User: The target is glycine cleavage system H protein from Paenibacillaceae.

Target sequence: MEIVQEYKYSEGHIWVRIDGNRATIGLTDFAQEEFGIIVFIELPEVGEKLTAGEPLGSMESVKTVTELYAPLSGQVLDINRELGSNPGLINMSPYHKGWILTMALEDPSELDGLWDAARYEQTYAHE

Starting binder: GLSVAEEIEKFLDSLGKLPKPTKEYLKSKFKEYDDNPEFQKTFEENKDVLSAEDLIEKMMLFILQQ

The two are predicted to dock like this:
Amino acid sequence: MEIVQEYKYSEGHIWVRIDGNRATIGLTDFAQEEFGIIVFIELPEVGEKLTAGEPLGSMESVKTVTELYAPLSGQVLDINRELGSNPGLINMSPYHKGWILTMALEDPSELDGLWDAARYEQTYAHE
Amino acid sequence: GLSVAEEIEKFLDSLGKLPKPTKEYLKSKFKEYDDNPEFQKTFEENKDVLSAEDLIEKMMLFILQQ
Repeated sequence: MEIVQEYKYSEGHIWVRIDGNRATIGLTDFAQEEFGIIVFIELPEVGEKLTAGEPLGSMESVKTVTELYAPLSGQVLDINRELGSNPGLINMSPYHKGWILTMALEDPSELDGLWDAARYEQTYAHE
Repeated sequence: GLSVAEEIEKFLDSLGKLPKPTKEYLKSKFKEYDDNPEFQKTFEENKDVLSAEDLIEKMMLFILQQ
């Protein structure tokens, strides 16, 4: 399992990089490997408000569709526009080219609910 | 006869459950690689062995690895 030690993680498999009052988010390496080849992703619009624990969008393989859940509440600042034509970037480069969106944090106290890399790894790589 | 991309499109159309934008995305990607000999070989080796869903996923994996 590839992991970035400096990131925070949600139970819903979203990695979070914190930069001051902003966050960048994406799908973990573990989750993309378990889900399969992503052929479609539905993203929010710039300016849309996200609520922690609620859906922010969805992704699809040829076999299944799943919702992506917001790890934090706040406003979308930017989206990765390459994912519209190349959603497989999430499979090939989950922590770098496969980033999904950046957002402004509405409630920094929500960071306390995120997991560090060790806890995420222990929870899902345990077998 | 049909090209590899045209044969794959028949599998895509048979799946029924994929949204139209997703089908159009897949058709466009497969058409891009239709003249690639290794793409053609991968399809021919697997089309009679894999389910439609597994075949399509295998062909997408080939494309992503290019």

All structures and outcomes here are computed predictions, plausible but not checked by measurement.

What does Pro21Met+Leu64Gln do to the binder?

Model: It is predicted to impair binding. In the starting binder, Leu64 rests against target Ile37, Gly88 and Met92, while Pro21 grazes target Phe40. The mutant cannot be placed reliably, so its contacts are unknown. A polar glutamine may suit that greasy patch poorly, but either swap could be responsible. The starting design remains the running best.

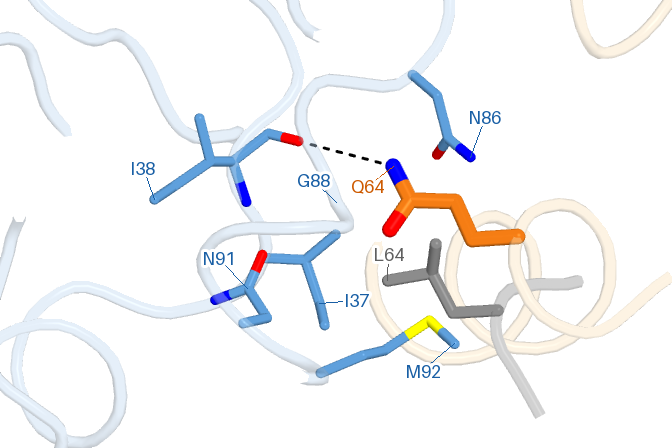
Leu64Gln, with the old side chain in gray, the new one in orange, and target Ile37, Ile38, Asn86, Gly88, Asn91 and Met92 in blue. The close-ups each come from a single predicted structure, whose polar contacts are dashed; the description keeps to bonds found in a majority of the models.

User: What about Thr22Ala+Glu53Ala?

Model: This is a large predicted gain and becomes the running best. Binder Thr22 touches target Val39 and Phe40 and hydrogen-bonds to Glu60, whereas alanine keeps only Val39. Position 53 meets target Lys63 either way. Binder Pro19 and Pro21 now settle against target Phe40, and Leu15 against target Val62, although Glu57 loses a hydrogen bond to the backbone of target Ile37. Smaller side chains may let the nonpolar surfaces fit more closely, but neither swap can take the credit alone.

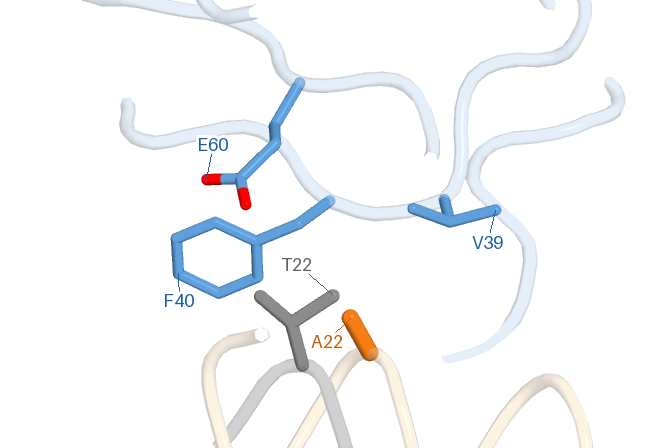
Thr22Ala beside target Val39, Phe40 and Glu60.

User: How does Pro21Asp+Ala53Gln compare with that?

Model: It ranks far worse and is dropped. Binder Asp21 still touches target Phe40, and Gln53 reaches target Val62 as well as Lys63. However, binder Leu15, Pro19 and Tyr25 lose target Val62, Phe40 and Ser85, respectively. A carboxylate is probably a poorer partner for an aromatic ring than proline is, though the longer side chain at 53 may also contribute.

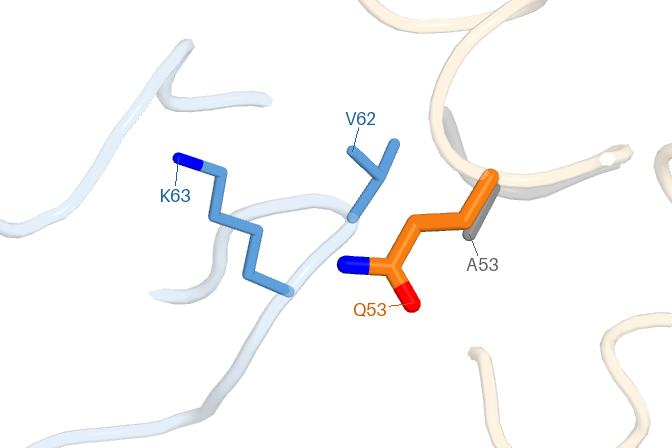
Ala53Gln with target Val62 and Lys63.

User: And Pro19Val+Ala22Gln?

Model: The mutant is predicted to bind much more weakly, so the running best stands. Binder Pro19 lies against target Phe40 and Glu60, while valine finds no lasting partner. Gln22 makes the contacts threonine had, including the hydrogen bond to target Glu60, but binder Pro21 and Leu15 come away from target Phe40 and Val62. This fits the idea that bulk at 22 props the surfaces apart, though losing the rigid proline could matter as much.

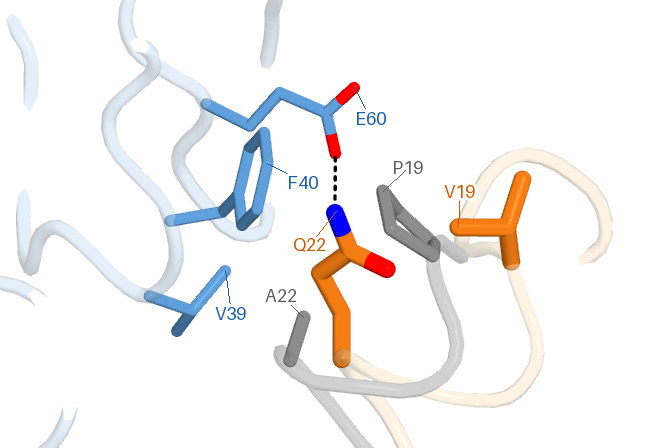
Pro19Val+Ala22Gln near target Val39, Phe40 and Glu60.

User: What happens with Tyr25Gly+Ala53Ser?

Model: A large loss is predicted, and neither swap is kept. Tyr25, in the binder's second helix, covers target Val39, Ser85 and Pro87, and Ala53 touches target Lys63. No dependable arrangement emerges for the mutant. Glycine removes the whole ring and tends to loosen helices, making it the likelier cause, although the serine is not tested separately.

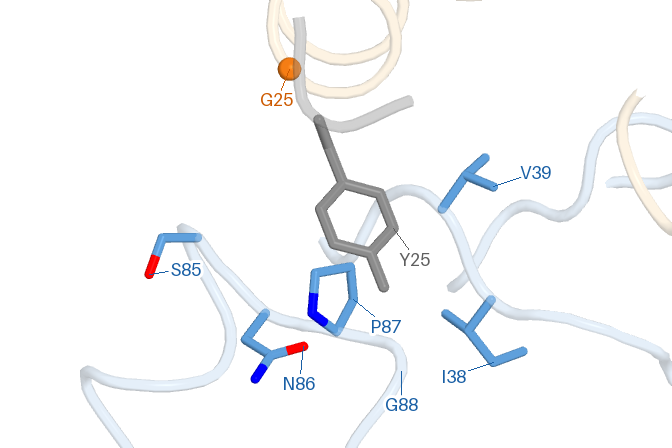
Tyr25Gly among target Ile38, Val39, Ser85, Asn86, Pro87 and Gly88.

User: What does Leu64Val do alone?

Model: It is predicted to be harmless, ranking about level, and is not carried forward. From the binder's fourth helix, valine still reaches target Ile37 and Met92 and trades Gly88 for Asn91. Elsewhere, binder Tyr25 picks up target Asn86, and Glu57 lets go of target Val62. The patch seems to tolerate a smaller hydrophobic side chain.

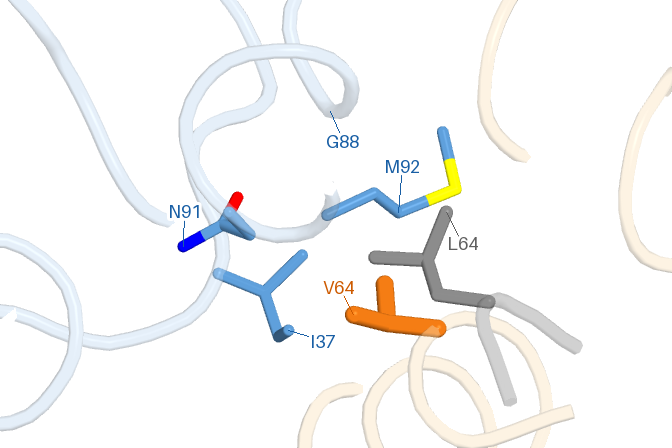
Leu64Val with target Ile37, Gly88, Asn91 and Met92.

User: How about Val49Lys?

Model: Predicted binding is essentially unchanged, so the running best keeps valine. Position 49 lies in a binder loop, and neither side chain makes lasting contact with the target, which probably explains why the added charge matters so little.

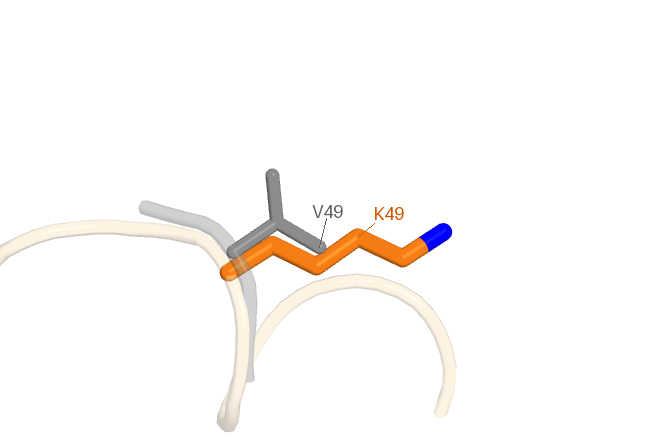
Val49Lys, with no target residue near enough to be drawn.

User: And Leu64Phe?

Model: This swap is predicted to improve binding and joins the running best. Phenylalanine keeps leucine's contacts with target Ile37, Gly88 and Met92 and adds Asn91, while binder Tyr25 gains target Asn86. The valine mutant shows those same additions without ranking better, so they are unlikely to be the whole explanation. The advantage may lie in a broad ring covering the entire patch at once.

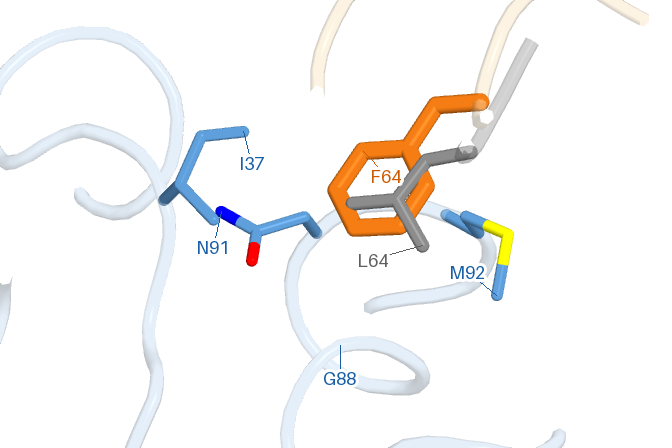
Leu64Phe with target Ile37, Gly88, Asn91 and Met92.

User: What is the effect of Ile56Leu?

Model: It is predicted to be very harmful and is discarded. Ile56, in the binder's fourth helix, only brushes target Val62, and leucine actually makes fuller contact with it. The contacts do not explain the loss. The different branching might disturb how the binder's own helices fit together.

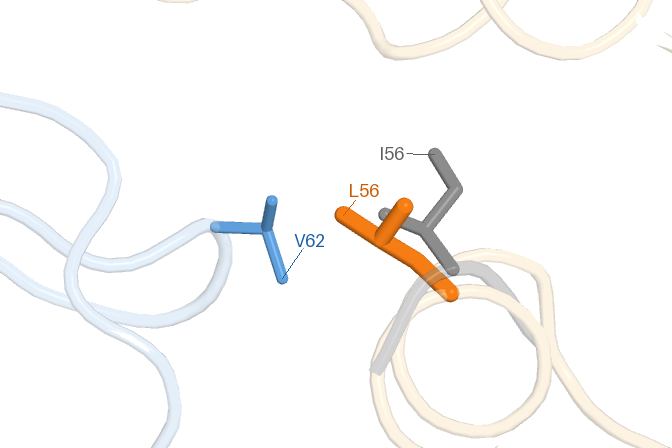
Ile56Leu beside target Val62.

User: Where does Leu18Asn+Asp54Glu land?

Model: It ranks far worse than the running best, which stays in place. Leu18, in a binder loop, leans on target Val62, whereas asparagine merely skims target Glu60. Binder Asp54 forms a salt bridge with target Lys63 that glutamate fails to keep, despite its matching charge. Binder Pro19 also loses target Glu60, and Ala53 loses target Lys63. Hydrophobic and charged contacts vanish together, so their costs cannot be separated.

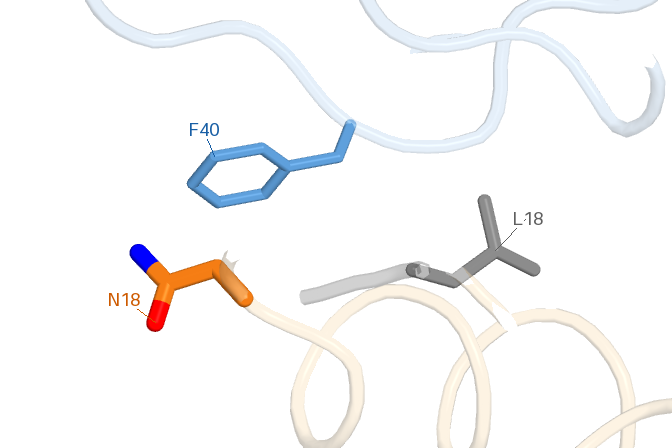
Leu18Asn with target Phe40, the old binder laid onto the new pose.

User: What about Pro19Asn+Ala53Met?

Model: Weaker binding is predicted, and the pair is set aside. Binder Asn19 stays against target Phe40 and hydrogen-bonds to Glu60, which proline simply touches. Met53 meets target Lys63 as alanine does, while binder Leu15 loses target Val62. The new hydrogen bonds may not repay the cost of shedding water and giving up proline's stiffness, though methionine could share the blame.

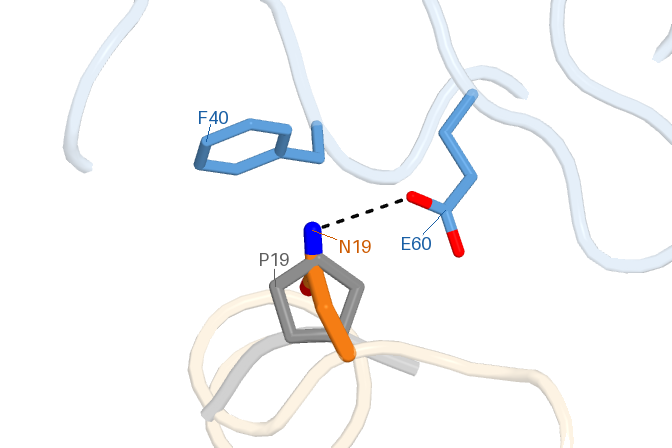
Pro19Asn next to target Phe40 and Glu60.

User: How does Leu18Asp fare?

Model: It is a large predicted loss, so leucine stays. Aspartate gives up leucine's contact with target Val62 and hardly reaches target Glu60. Binder Leu15 also leaves Val62, although binder Ile56 moves against it. Together with the asparagine mutant, this suggests that position 18 needs a hydrophobic side chain to cover the valine. A negative charge near Glu60 may add to the penalty.

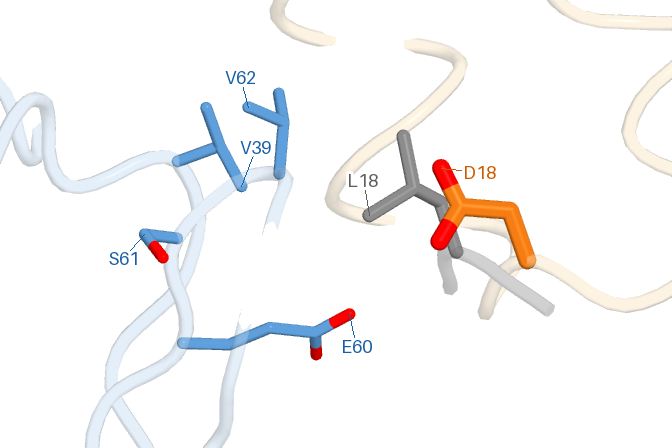
Leu18Asp among target Val39, Glu60, Ser61 and Val62.

User: And Ala53Val+Glu57Asp?

Model: The pair is predicted to be harmful and is not kept. Binder Glu57 stretches along target Ile37, Val62 and Lys63 and forms a salt bridge with that lysine. The shorter aspartate retains only the salt bridge. Binder Val53 keeps target Lys63 and adds Val62. Glutamate's length thus seems to matter beyond its charge, although valine, a poorer helix former than alanine, may also cost something.

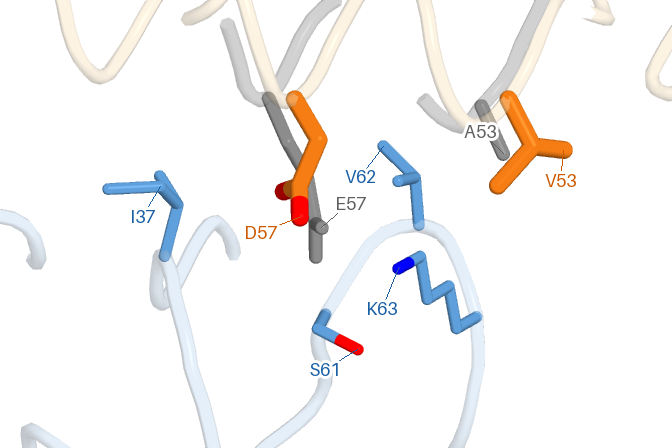
Ala53Val+Glu57Asp with target Ile37, Ser61, Val62 and Lys63.

User: What does Ile8Leu+Leu61Lys do?

Model: This mutant is predicted to bind more tightly and becomes the running best. Position 8, in the binder's first helix, has no persistent target contact before or after. Binder Lys61 touches target Ile37 just as leucine does, presumably through the hydrocarbon part of its side chain. The contacts offer no explanation for the gain, and either swap could be its source.

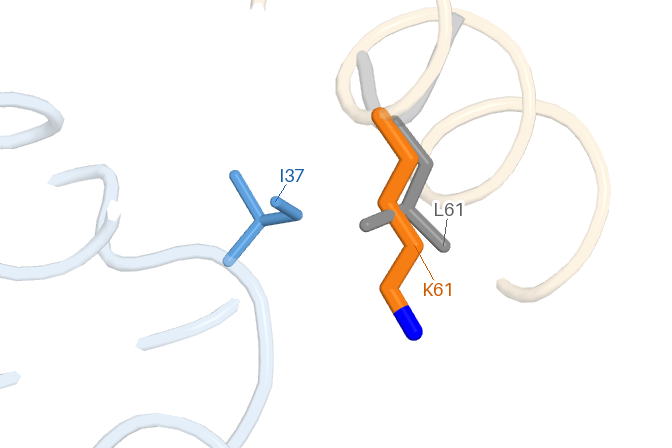
Leu61Lys beside target Ile37.

User: How about Lys17Arg+Ala53Gly?

Model: It ranks worse, leaving the running best unchanged. In the binder's loop, Lys17 only grazes target Glu60, while arginine lies along target Lys63 and hydrogen-bonds to the backbone of Val62 and Lys63. Binder Gly53, however, loses alanine's contact with that lysine and just brushes Val62. Losing the methyl group and softening the helix may outweigh whatever arginine adds, though neither swap is seen alone.

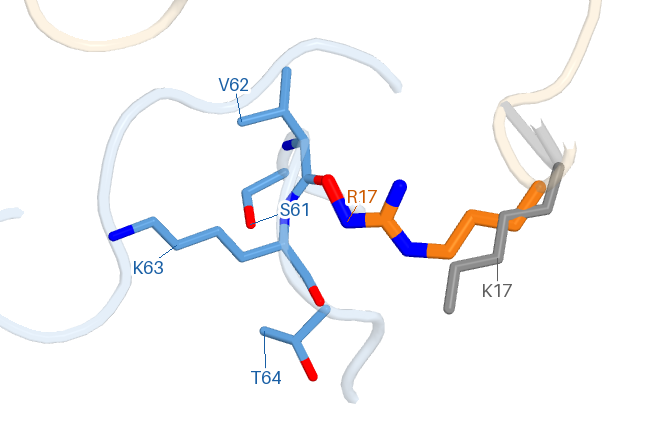
Lys17Arg near target Ser61, Val62, Lys63 and Thr64.

User: What happens with Met60Ser?

Model: It is predicted to impair binding severely and is dropped. Met60, in the binder's fourth helix, sits against target Ile37, and with serine the binder has no trustworthy placement. A short polar side chain probably cannot cover that isoleucine.

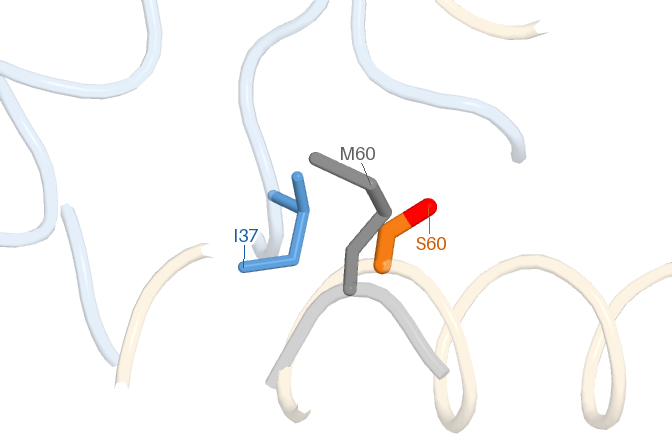
Met60Ser with target Ile37.

User: And Met60Val?

Model: This also ranks far worse, so methionine stays. Again the complex is too uncertain to show what replaces the contact with target Ile37. Since valine is hydrophobic, greasiness alone appears insufficient. Both swaps shorten the side chain, which suggests that methionine's reach and flexibility matter, at the interface or within the binder's fold.

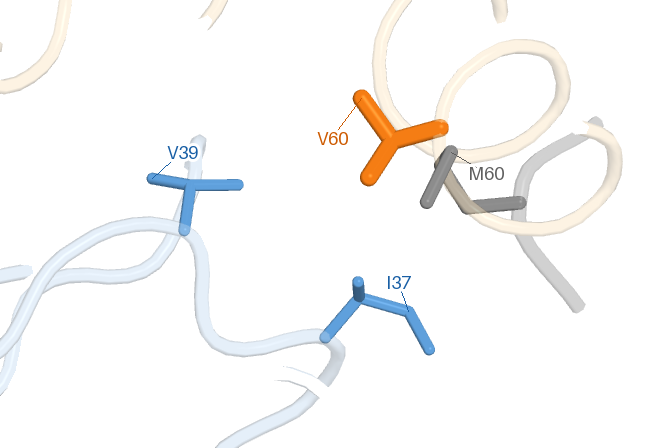
Met60Val with target Ile37 and Val39.

User: Which design is best overall?

Model: The one carrying Ile8Leu+Thr22Ala+Glu53Ala+Leu61Lys+Leu64Phe. It ranks far better than the start, and its interface is predicted with confidence.

Final binder: GLSVAEELEKFLDSLGKLPKPAKEYLKSKFKEYDDNPEFQKTFEENKDVLSAADLIEKMMKFIFQQ

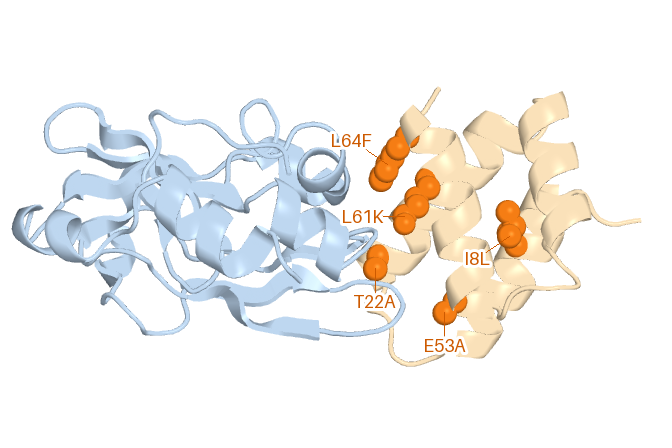
The whole final complex, with the target in pale blue, the binder in pale orange and the side chains that differ from the start as orange spheres.

User: What does this target want from a binder?

Model: The predictions favor close, largely nonpolar cover of target Ile37, Val39, Phe40 and Val62. From the binder's loop and second helix, hydrophobic Leu18 covers Val62, the prolines at 19 and 21 meet Phe40, and small Ala22 joins Leu26 on Val39. The ring of binder Tyr25 spans target Val39 and Ser85 through Pro87, and the residue hydrogen-bonds to the backbone of target Gly88.

On the binder's fourth helix, they favor a long hydrophobic Met60 against target Ile37, with Lys61 alongside, and an aromatic Phe64 across target Ile37, Gly88, Asn91 and Met92. Target Lys63 is best served by salt bridges from binder Asp54 and Glu57, with alanine at 53, although those preferences come only from paired swaps.

The predictions argue against polar residues at binder position 18, short ones at 60 and leucine at 56. Less directly, they disfavor bulk at 22, glutamine at 64, and removing the prolines or the tyrosine. Extra hydrogen bonds around target Glu60 or Lys63 appear in designs that rank worse, so they seem a poor trade for a snug nonpolar fit.